Student: What surface of the target does the binder cover?

Tutor: The target is a cupin type-2 domain-containing protein from Solirubrobacterales. A 69-residue minibinder covers the edge and face of one of its sheets, along with a nearby helix and loop. All structures and binding effects here come from computational prediction, not measurement.

Student: The target sequence is: MHDLWLPGGVRTEIRLTGEDTAGAFTLLVDEAPPGWELPPHRHLVESETIHVTGGTMWLALGGEDERMEVPAGSTVHLPPGLLHAGGTAGDEPLERVVIFSPAGIEEFFAAIGQESQDAQIDGPELLRLAGEYGWEFS

The starting binder is: RKYRFIVFRDGEVIRFELEDPDEKTLIAVELYVAGVDLKEAMERSERFRELFSDYIEVREDGSVIIRPR

The predicted pose of the binder on its target:
Amino acid sequence: MHDLWLPGGVRTEIRLTGEDTAGAFTLLVDEAPPGWELPPHRHLVESETIHVTGGTMWLALGGEDERMEVPAGSTVHLPPGLLHAGGTAGDEPLERVVIFSPAGIEEFFAAIGQESQDAQIDGPELLRLAGEYGWEFS
Amino acid sequence: RKYRFIVFRDGEVIRFELEDPDEKTLIAVELYVAGVDLKEAMERSERFRELFSDYIEVREDGSVIIRPR
């Protein structure tokens, strides 16, 4: 297994692929720095289940500005199509186990991920790839 | 120690807790919550069986039991 660096400095390691699970899910671990966030988006295909193992995650649903906090020791399940934004709350890194069901997200992450923290992805290319893999940003 | 779940479904929020679950028990429950067909995963993947056979039992009627540790 090797690390991928996703936009925003997120270190990601895919632990179980679709090949490992007969297509049923992808399981990964990630670590995001303080200040990391994703803008409102939804997954048109996959559910996302987030198990926080370190730090605290903030989460905002439905385009609302109000945030809930999800500390270590909690798991949140987000069904396909639910608009959400989230990121690292506070000053500690956010550590998570994330399950996407069904499998397939690893192909998107491989397409946008970098093996070096210094490498950059063109913003329009990122949005194009997101659309190909069923991610919809608002 | 309590481990908390927050499940968003059909415009509702469902919350529940587990007492002192070990890590694989947590992941098995998370897979169930995620809607993963655990029966199919157990039947079709040797890798998955190696990881979860002590935690997941598929009954003859097709139902699934998660065995906490």

Each candidate carries mutations to the template, the best binder so far. Which way does phenylalanine 8 to methionine shift affinity?

Tutor: Downward; predicted affinity drops. In the binder's first strand, Phe8 nestles against target Leu61, Val76, Leu78 and Leu82. Methionine keeps the backbone hydrogen bond to target His77 but loses Val76 and Leu78. Although binder Arg47 gains a salt bridge to target Asp20, the broad ring seems to suit this hydrophobic patch better.

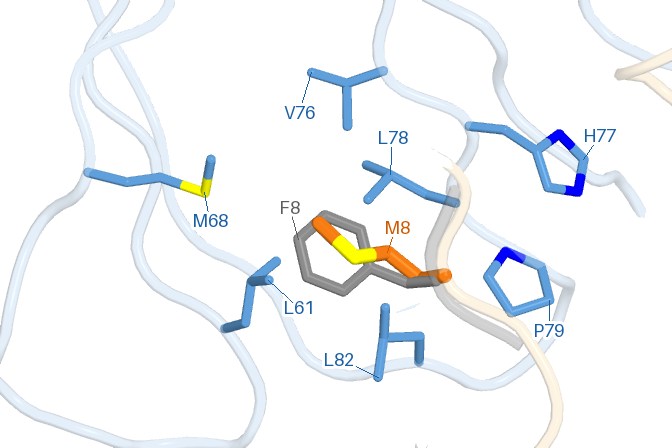
Phenylalanine 8 to methionine near target Leu61, Val76, Leu78 and Leu82, with the old side chain gray, the new orange and target residues blue. Each close-up shows one of several predicted models, with close polar atoms joined by dashes; some don't hold up in repeat predictions, and the text doesn't count them.

Student: Does glutamate 30 to tyrosine help or hurt?

Tutor: It hurts badly in the prediction. From the binder's first helix, Glu30 touches target Thr49 and hydrogen-bonds to His51 and Thr75. With tyrosine, no reliable complex emerges, perhaps because a rigid ring cannot fit between helix and sheet.

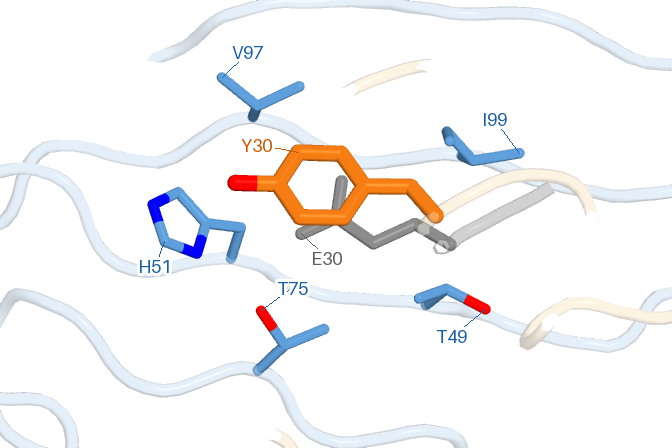
Glutamate 30 to tyrosine near target Thr49, His51 and Thr75.

Student: Is a candidate with arginine 4 to valine, glutamate 30 to leucine and valine 33 to alanine better, worse or the same as the template?

Tutor: Far worse, as modelled, and its placement is uncertain. In the template, Arg4 pairs through its backbone with target Gly73 and Thr75, and binder Val33 touches target His77. Alanine has less reach, and leucine cannot make glutamate's side-chain hydrogen bonds, but no single mutation can be blamed.

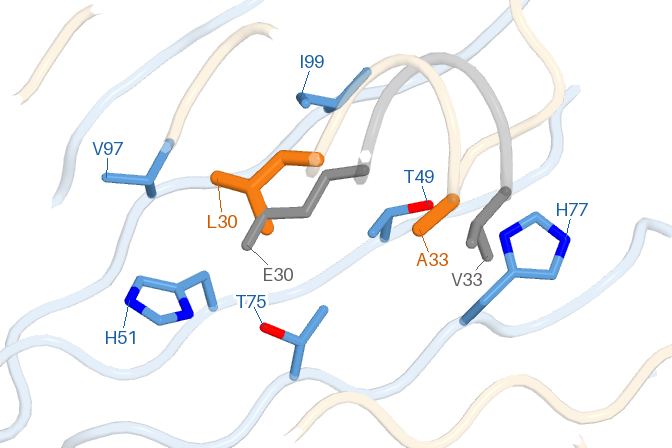
Glutamate 30 to leucine and valine 33 to alanine near target His51, Thr75 and His77.

Student: Is arginine 4 to isoleucine deleterious to binding?

Tutor: Yes, it is predicted to be. The backbone bonds to target Gly73 and Thr75 persist, and binder Val33 adds one from its backbone to target His77, so the contacts do not explain the decline.

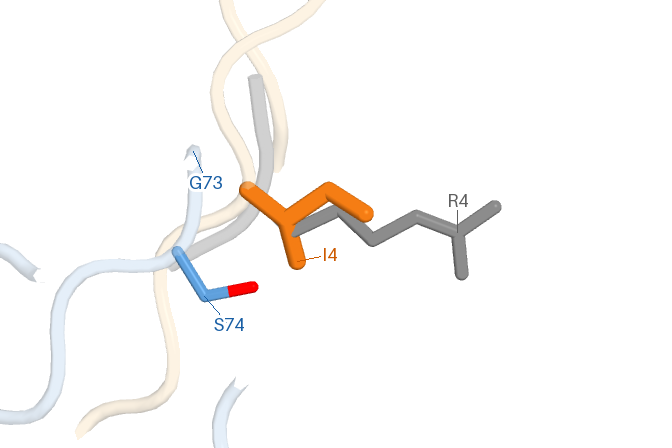
Arginine 4 to isoleucine near target Gly73 and Ser74.

Student: Predict how affinity shifts with tyrosine 3 to threonine, glutamate 30 to isoleucine and phenylalanine 48 to tyrosine.

Tutor: Sharply downward, by computation, with no dependable arrangement of the chains. Binder Tyr3 and Glu30 both hydrogen-bond to target His51 and Thr75 in the template, while binder Phe48 meets target Phe25. Separate parts of the interface change together, so the cause stays unresolved.

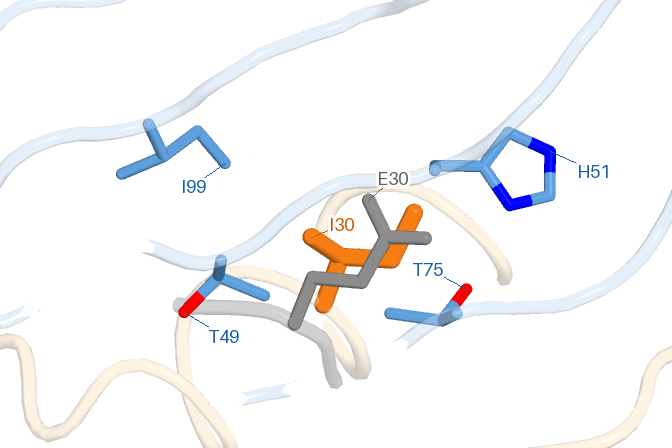
Glutamate 30 to isoleucine near target Thr49, His51 and Thr75.

Student: Does phenylalanine 48 to lysine help or hurt?

Tutor: It greatly hurts predicted binding. Phe48, in the binder's third helix, rests against target Phe25, whereas the lysine candidate cannot be placed reliably. Putting a charge into this aromatic contact is probably costly.

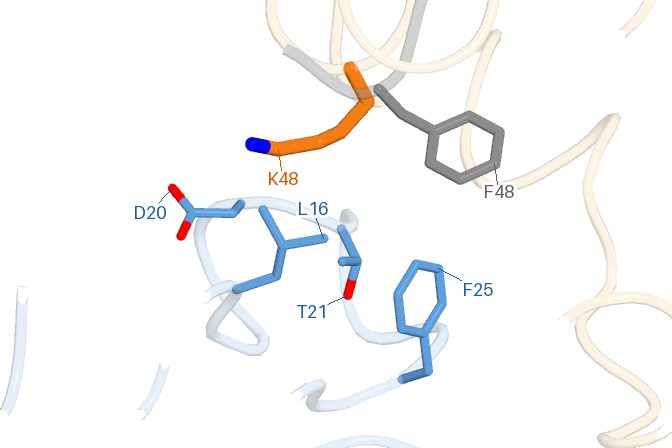
Phenylalanine 48 to lysine near target Leu16 and Phe25.

Student: Is the candidate with arginine 4 to tyrosine, valine 7 to aspartate and glutamate 30 to aspartate better, worse or the same?

Tutor: Much worse in the prediction, which finds no convincing complex. Binder Val7 originally lies against target His77. Aspartate is a poor strand former there, and at position 30 it may be too short to reach target His51 and Thr75. Either could matter, as could the mutation at Arg4.

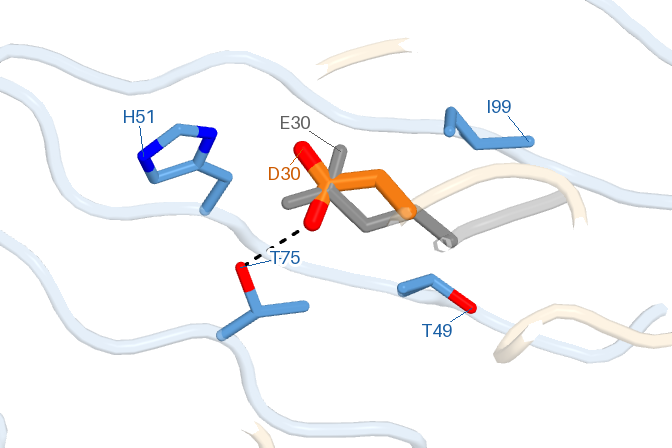
Glutamate 30 to aspartate near target His51 and Thr75.

Student: Is glutamate 40 to arginine deleterious?

Tutor: No, it is predicted to be advantageous, and this candidate becomes the template. Glu40, in the binder's second helix, has no lasting target contact, but the longer arginine donates a hydrogen bond to the backbone of target Ala22. Other gains may contribute: binder Arg4 and Val36 meet target Ser74 and Ala24, respectively, and binder Arg47 forms a salt bridge with target Asp20.

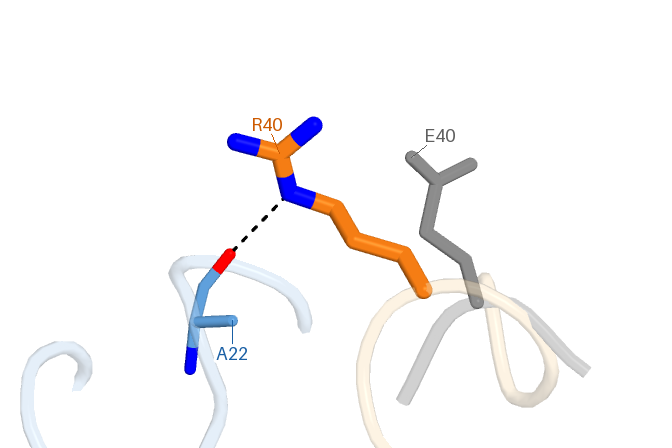
Glutamate 40 to arginine near target Ala22.

Student: Which way does affinity move with isoleucine 6 to valine, leucine 31 to alanine and glycine 35 to serine?

Tutor: Steeply downward, as modelled. Binder position 6 loses its packing with target Met68 and Val76 and its backbone bonds to Thr75 and His77. Binder Ala31 keeps target Phe25 but loses Ile99, and binder Ser35 finds no stable partner. The whole binder shifts, possibly because smaller side chains leave gaps, though the mutations' effects cannot be separated.

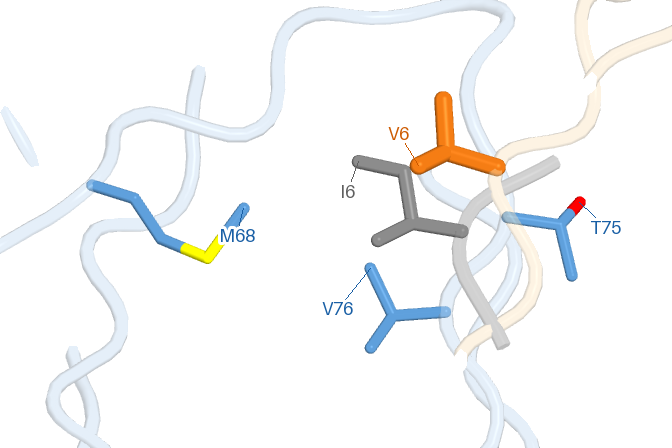
Isoleucine 6 to valine near target Met68, Thr75 and Val76.

Student: Does glutamate 30 to serine help or hurt?

Tutor: It hurts predicted binding. Serine touches target Thr49 but gives up glutamate's hydrogen bonds and packing with target His51 and Thr75. It appears too short to span the space.

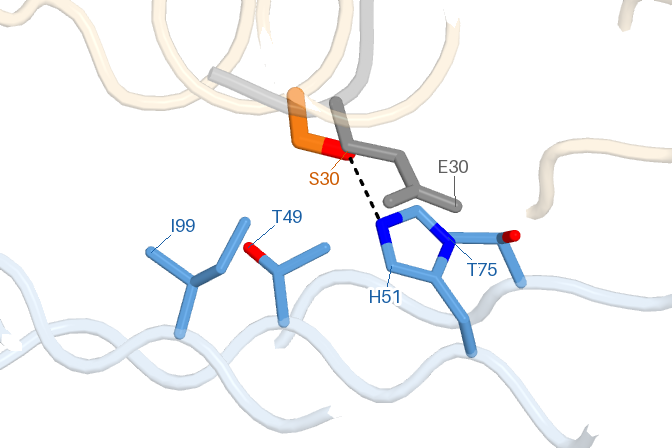
Glutamate 30 to serine near target Thr49, His51 and Thr75.

Student: Is valine 36 to asparagine better, worse or the same as the template?

Tutor: Far worse, by computation. Val36, in a binder loop, sits against target Ala24 and Phe25; with asparagine, the binder's position becomes uncertain. These nonpolar side chains probably offer an amide nothing to replace its bonds to water.

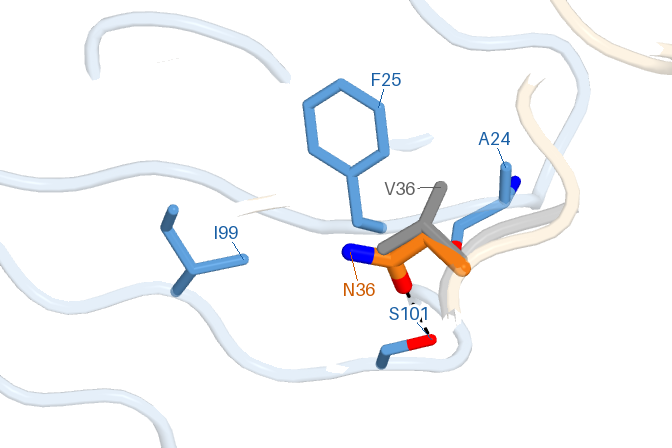
Valine 36 to asparagine near target Ala24 and Phe25.

Student: Is arginine 47 to glutamine deleterious?

Tutor: No, it is predicted to be about neutral, and the template keeps arginine. Glutamine, in the third helix, still touches target Asp20 but cannot form the salt bridge, suggesting that the charge pairing adds little.

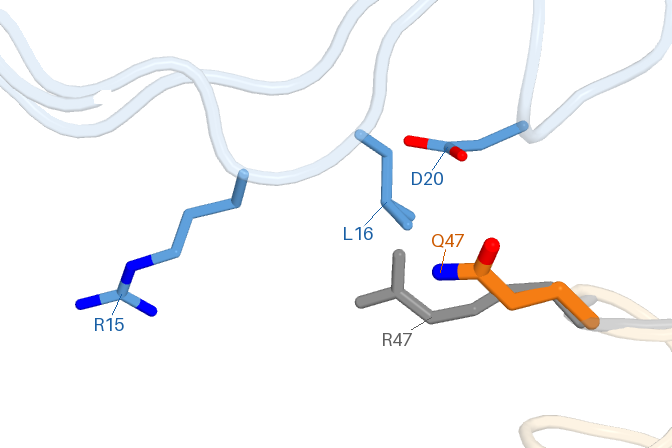
Arginine 47 to glutamine near target Leu16 and Asp20.

Student: Predict the shift in affinity from phenylalanine 8 to leucine, alanine 34 to leucine and aspartate 37 to alanine.

Tutor: A large drop is expected, with no trustworthy bound structure. Leucine may underfill the hydrophobic site of binder Phe8, or cause crowding where the backbone of binder Ala34 bonds to target Ser47. Binder Asp37 only grazes target Ala24 in the template, but its mutation cannot be cleared either.

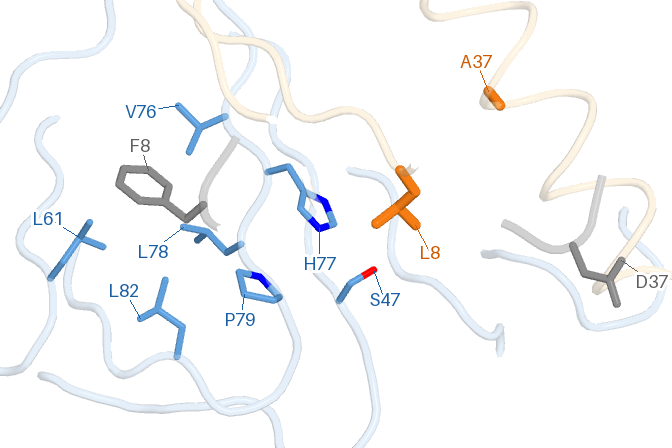
Phenylalanine 8 to leucine and aspartate 37 to alanine, overlaid on the template's pose, with target Ser47, Leu61, Val76 and Leu82.

Student: Do tyrosine 3 to phenylalanine, phenylalanine 8 to lysine and alanine 34 to glutamate help or hurt?

Tutor: Together they hurt severely in the prediction, leaving the docking unresolved. Binder position 3 loses the hydroxyl that can bond to target His51 and Thr75, while charges arrive at the hydrophobic patch around target Leu61 and beside target Ser47. Each is a plausible cause.

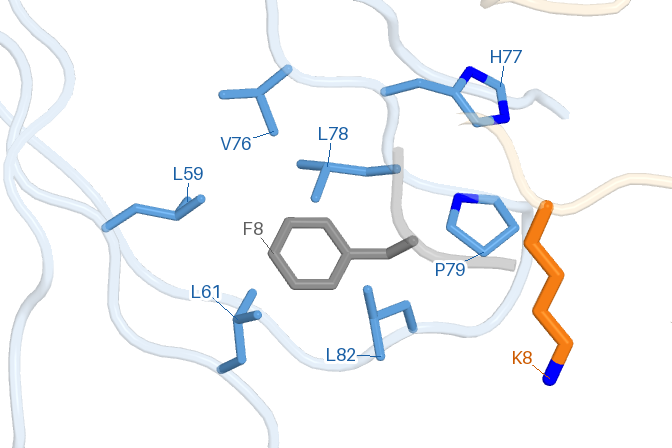
Phenylalanine 8 to lysine, overlaid on the template's pose, near target Leu61, Val76 and Leu78.

Student: Is glutamate 30 to methionine better, worse or the same?

Tutor: Better, as modelled, so it joins Arg40 in the template. Methionine gives up the hydrogen bonds to target His51 and Thr75 but still lies against both, and adds target Thr49 and Ile99. Elsewhere, binder Arg1 bonds to the backbone of target Ala72, while binder Ile6 loses some packing. Given the serine and tyrosine results, position 30 seems to reward length and flexibility, with hydrogen bonding dispensable.

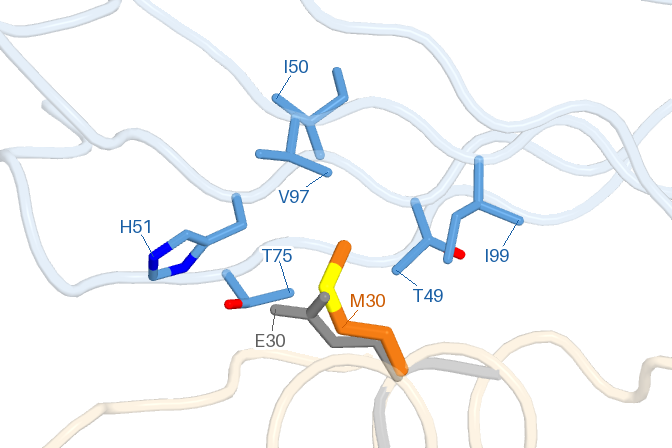
Glutamate 30 to methionine near target Thr49, His51, Thr75 and Ile99.

Student: Is combining leucine 18 to isoleucine, glycine 35 to glutamine and alanine 41 to valine deleterious?

Tutor: No, it is computed to be advantageous, and all three enter the template. Binder positions 18 and 35 make no persistent target contact before or after. In the second helix, Val41 settles against target Thr21, which alanine only brushes. Binder Met30 also reaches target Val97, although binder Phe8, Val36 and Ser45 lose some packing. Valine's added bulk may help, but its contribution is not isolated.

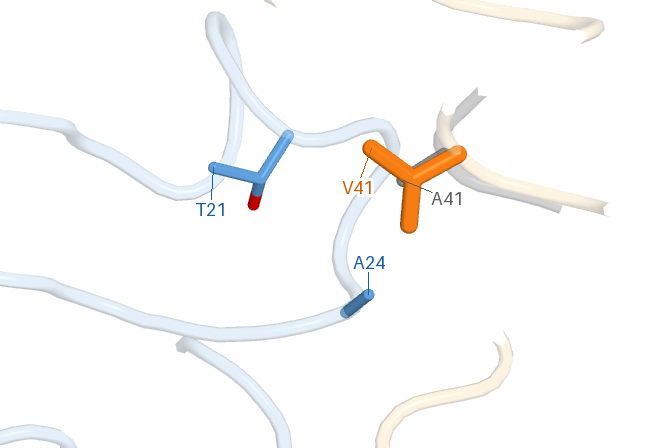
Alanine 41 to valine near target Thr21 and Ala24.

Student: Which way does valine 7 to asparagine shift affinity?

Tutor: Downward; predicted affinity falls a long way. Valine sits against target His77, which asparagine scarcely reaches. Binder Met30 trades target Thr75 for Ile50, binder Arg47 loses its salt bridge, and binder Glu23 gains one with target Arg15. The branched, nonpolar valine probably supports both the strand's shape and its packing.

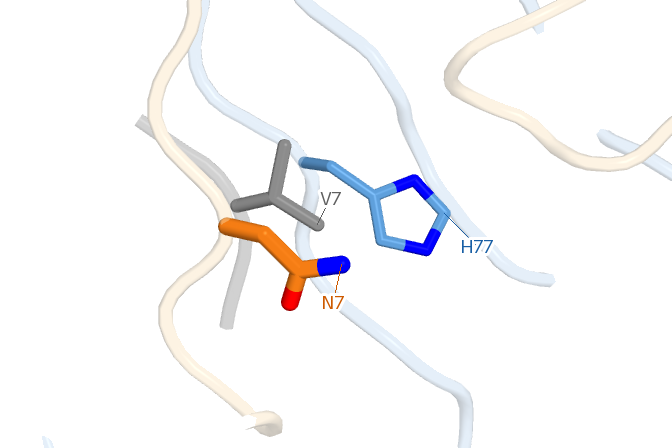
Valine 7 to asparagine near target His77.

Student: Does glutamate 23 to arginine help or hurt?

Tutor: Neither; predicted binding is about the same, so the template stands. Glu23, in the binder's first helix, only skims target Arg15, and arginine is similarly marginal against target Thr53 and Val97. The position seems too peripheral for its charge to matter much.

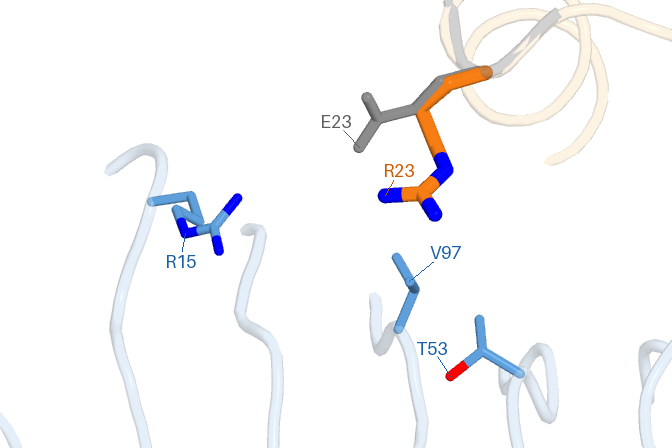
Glutamate 23 to arginine near target Arg15, Thr53 and Val97.

Student: Which design comes out best overall?

Tutor: The one combining leucine 18 to isoleucine, glutamate 30 to methionine, glycine 35 to glutamine, glutamate 40 to arginine and alanine 41 to valine. It is predicted to bind far better than the start, with a confidently modelled interface. Its sequence is: RKYRFIVFRDGEVIRFEIEDPDEKTLIAVMLYVAQVDLKRVMERSERFRELFSDYIEVREDGSVIIRPR

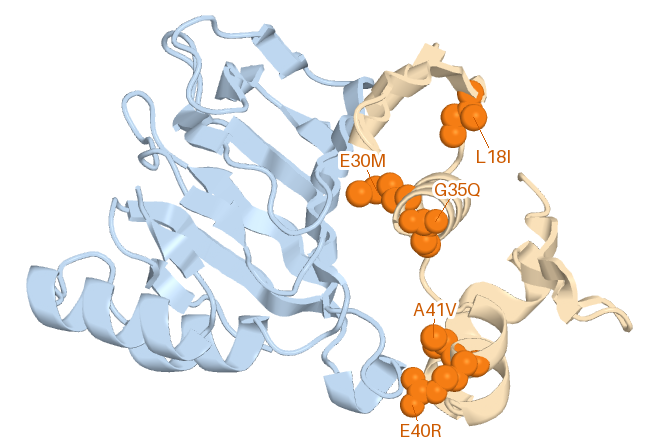
The whole final complex, with the target pale blue, the binder pale orange and side chains that differ from the start as orange spheres.

Student: What does this target want from a binder?

Tutor: The predictions favor a strand whose backbone, at binder positions 4, 6 and 8, pairs with target Gly73, Thr75 and His77. They prefer arginine over isoleucine at 4, valine at 7 against target His77, and phenylalanine at 8 in the patch around target Leu61.

At binder position 30, they favor long, flexible methionine across target Thr49, His51, Thr75, Val97 and Ile99. Nonpolar binder Leu31, Val36 and Phe48 surround target Phe25, and binder Arg40 reaches the backbone of target Ala22. Binder Val41 is favored as part of a set with Ile18 and Gln35, while charge at binder positions 23 and 47 appears to matter little.

The predictions argue against a bulky ring or a very short side chain at binder position 30, against losing the ring at 8, and against polar or charged replacements at 7, 36 and 48.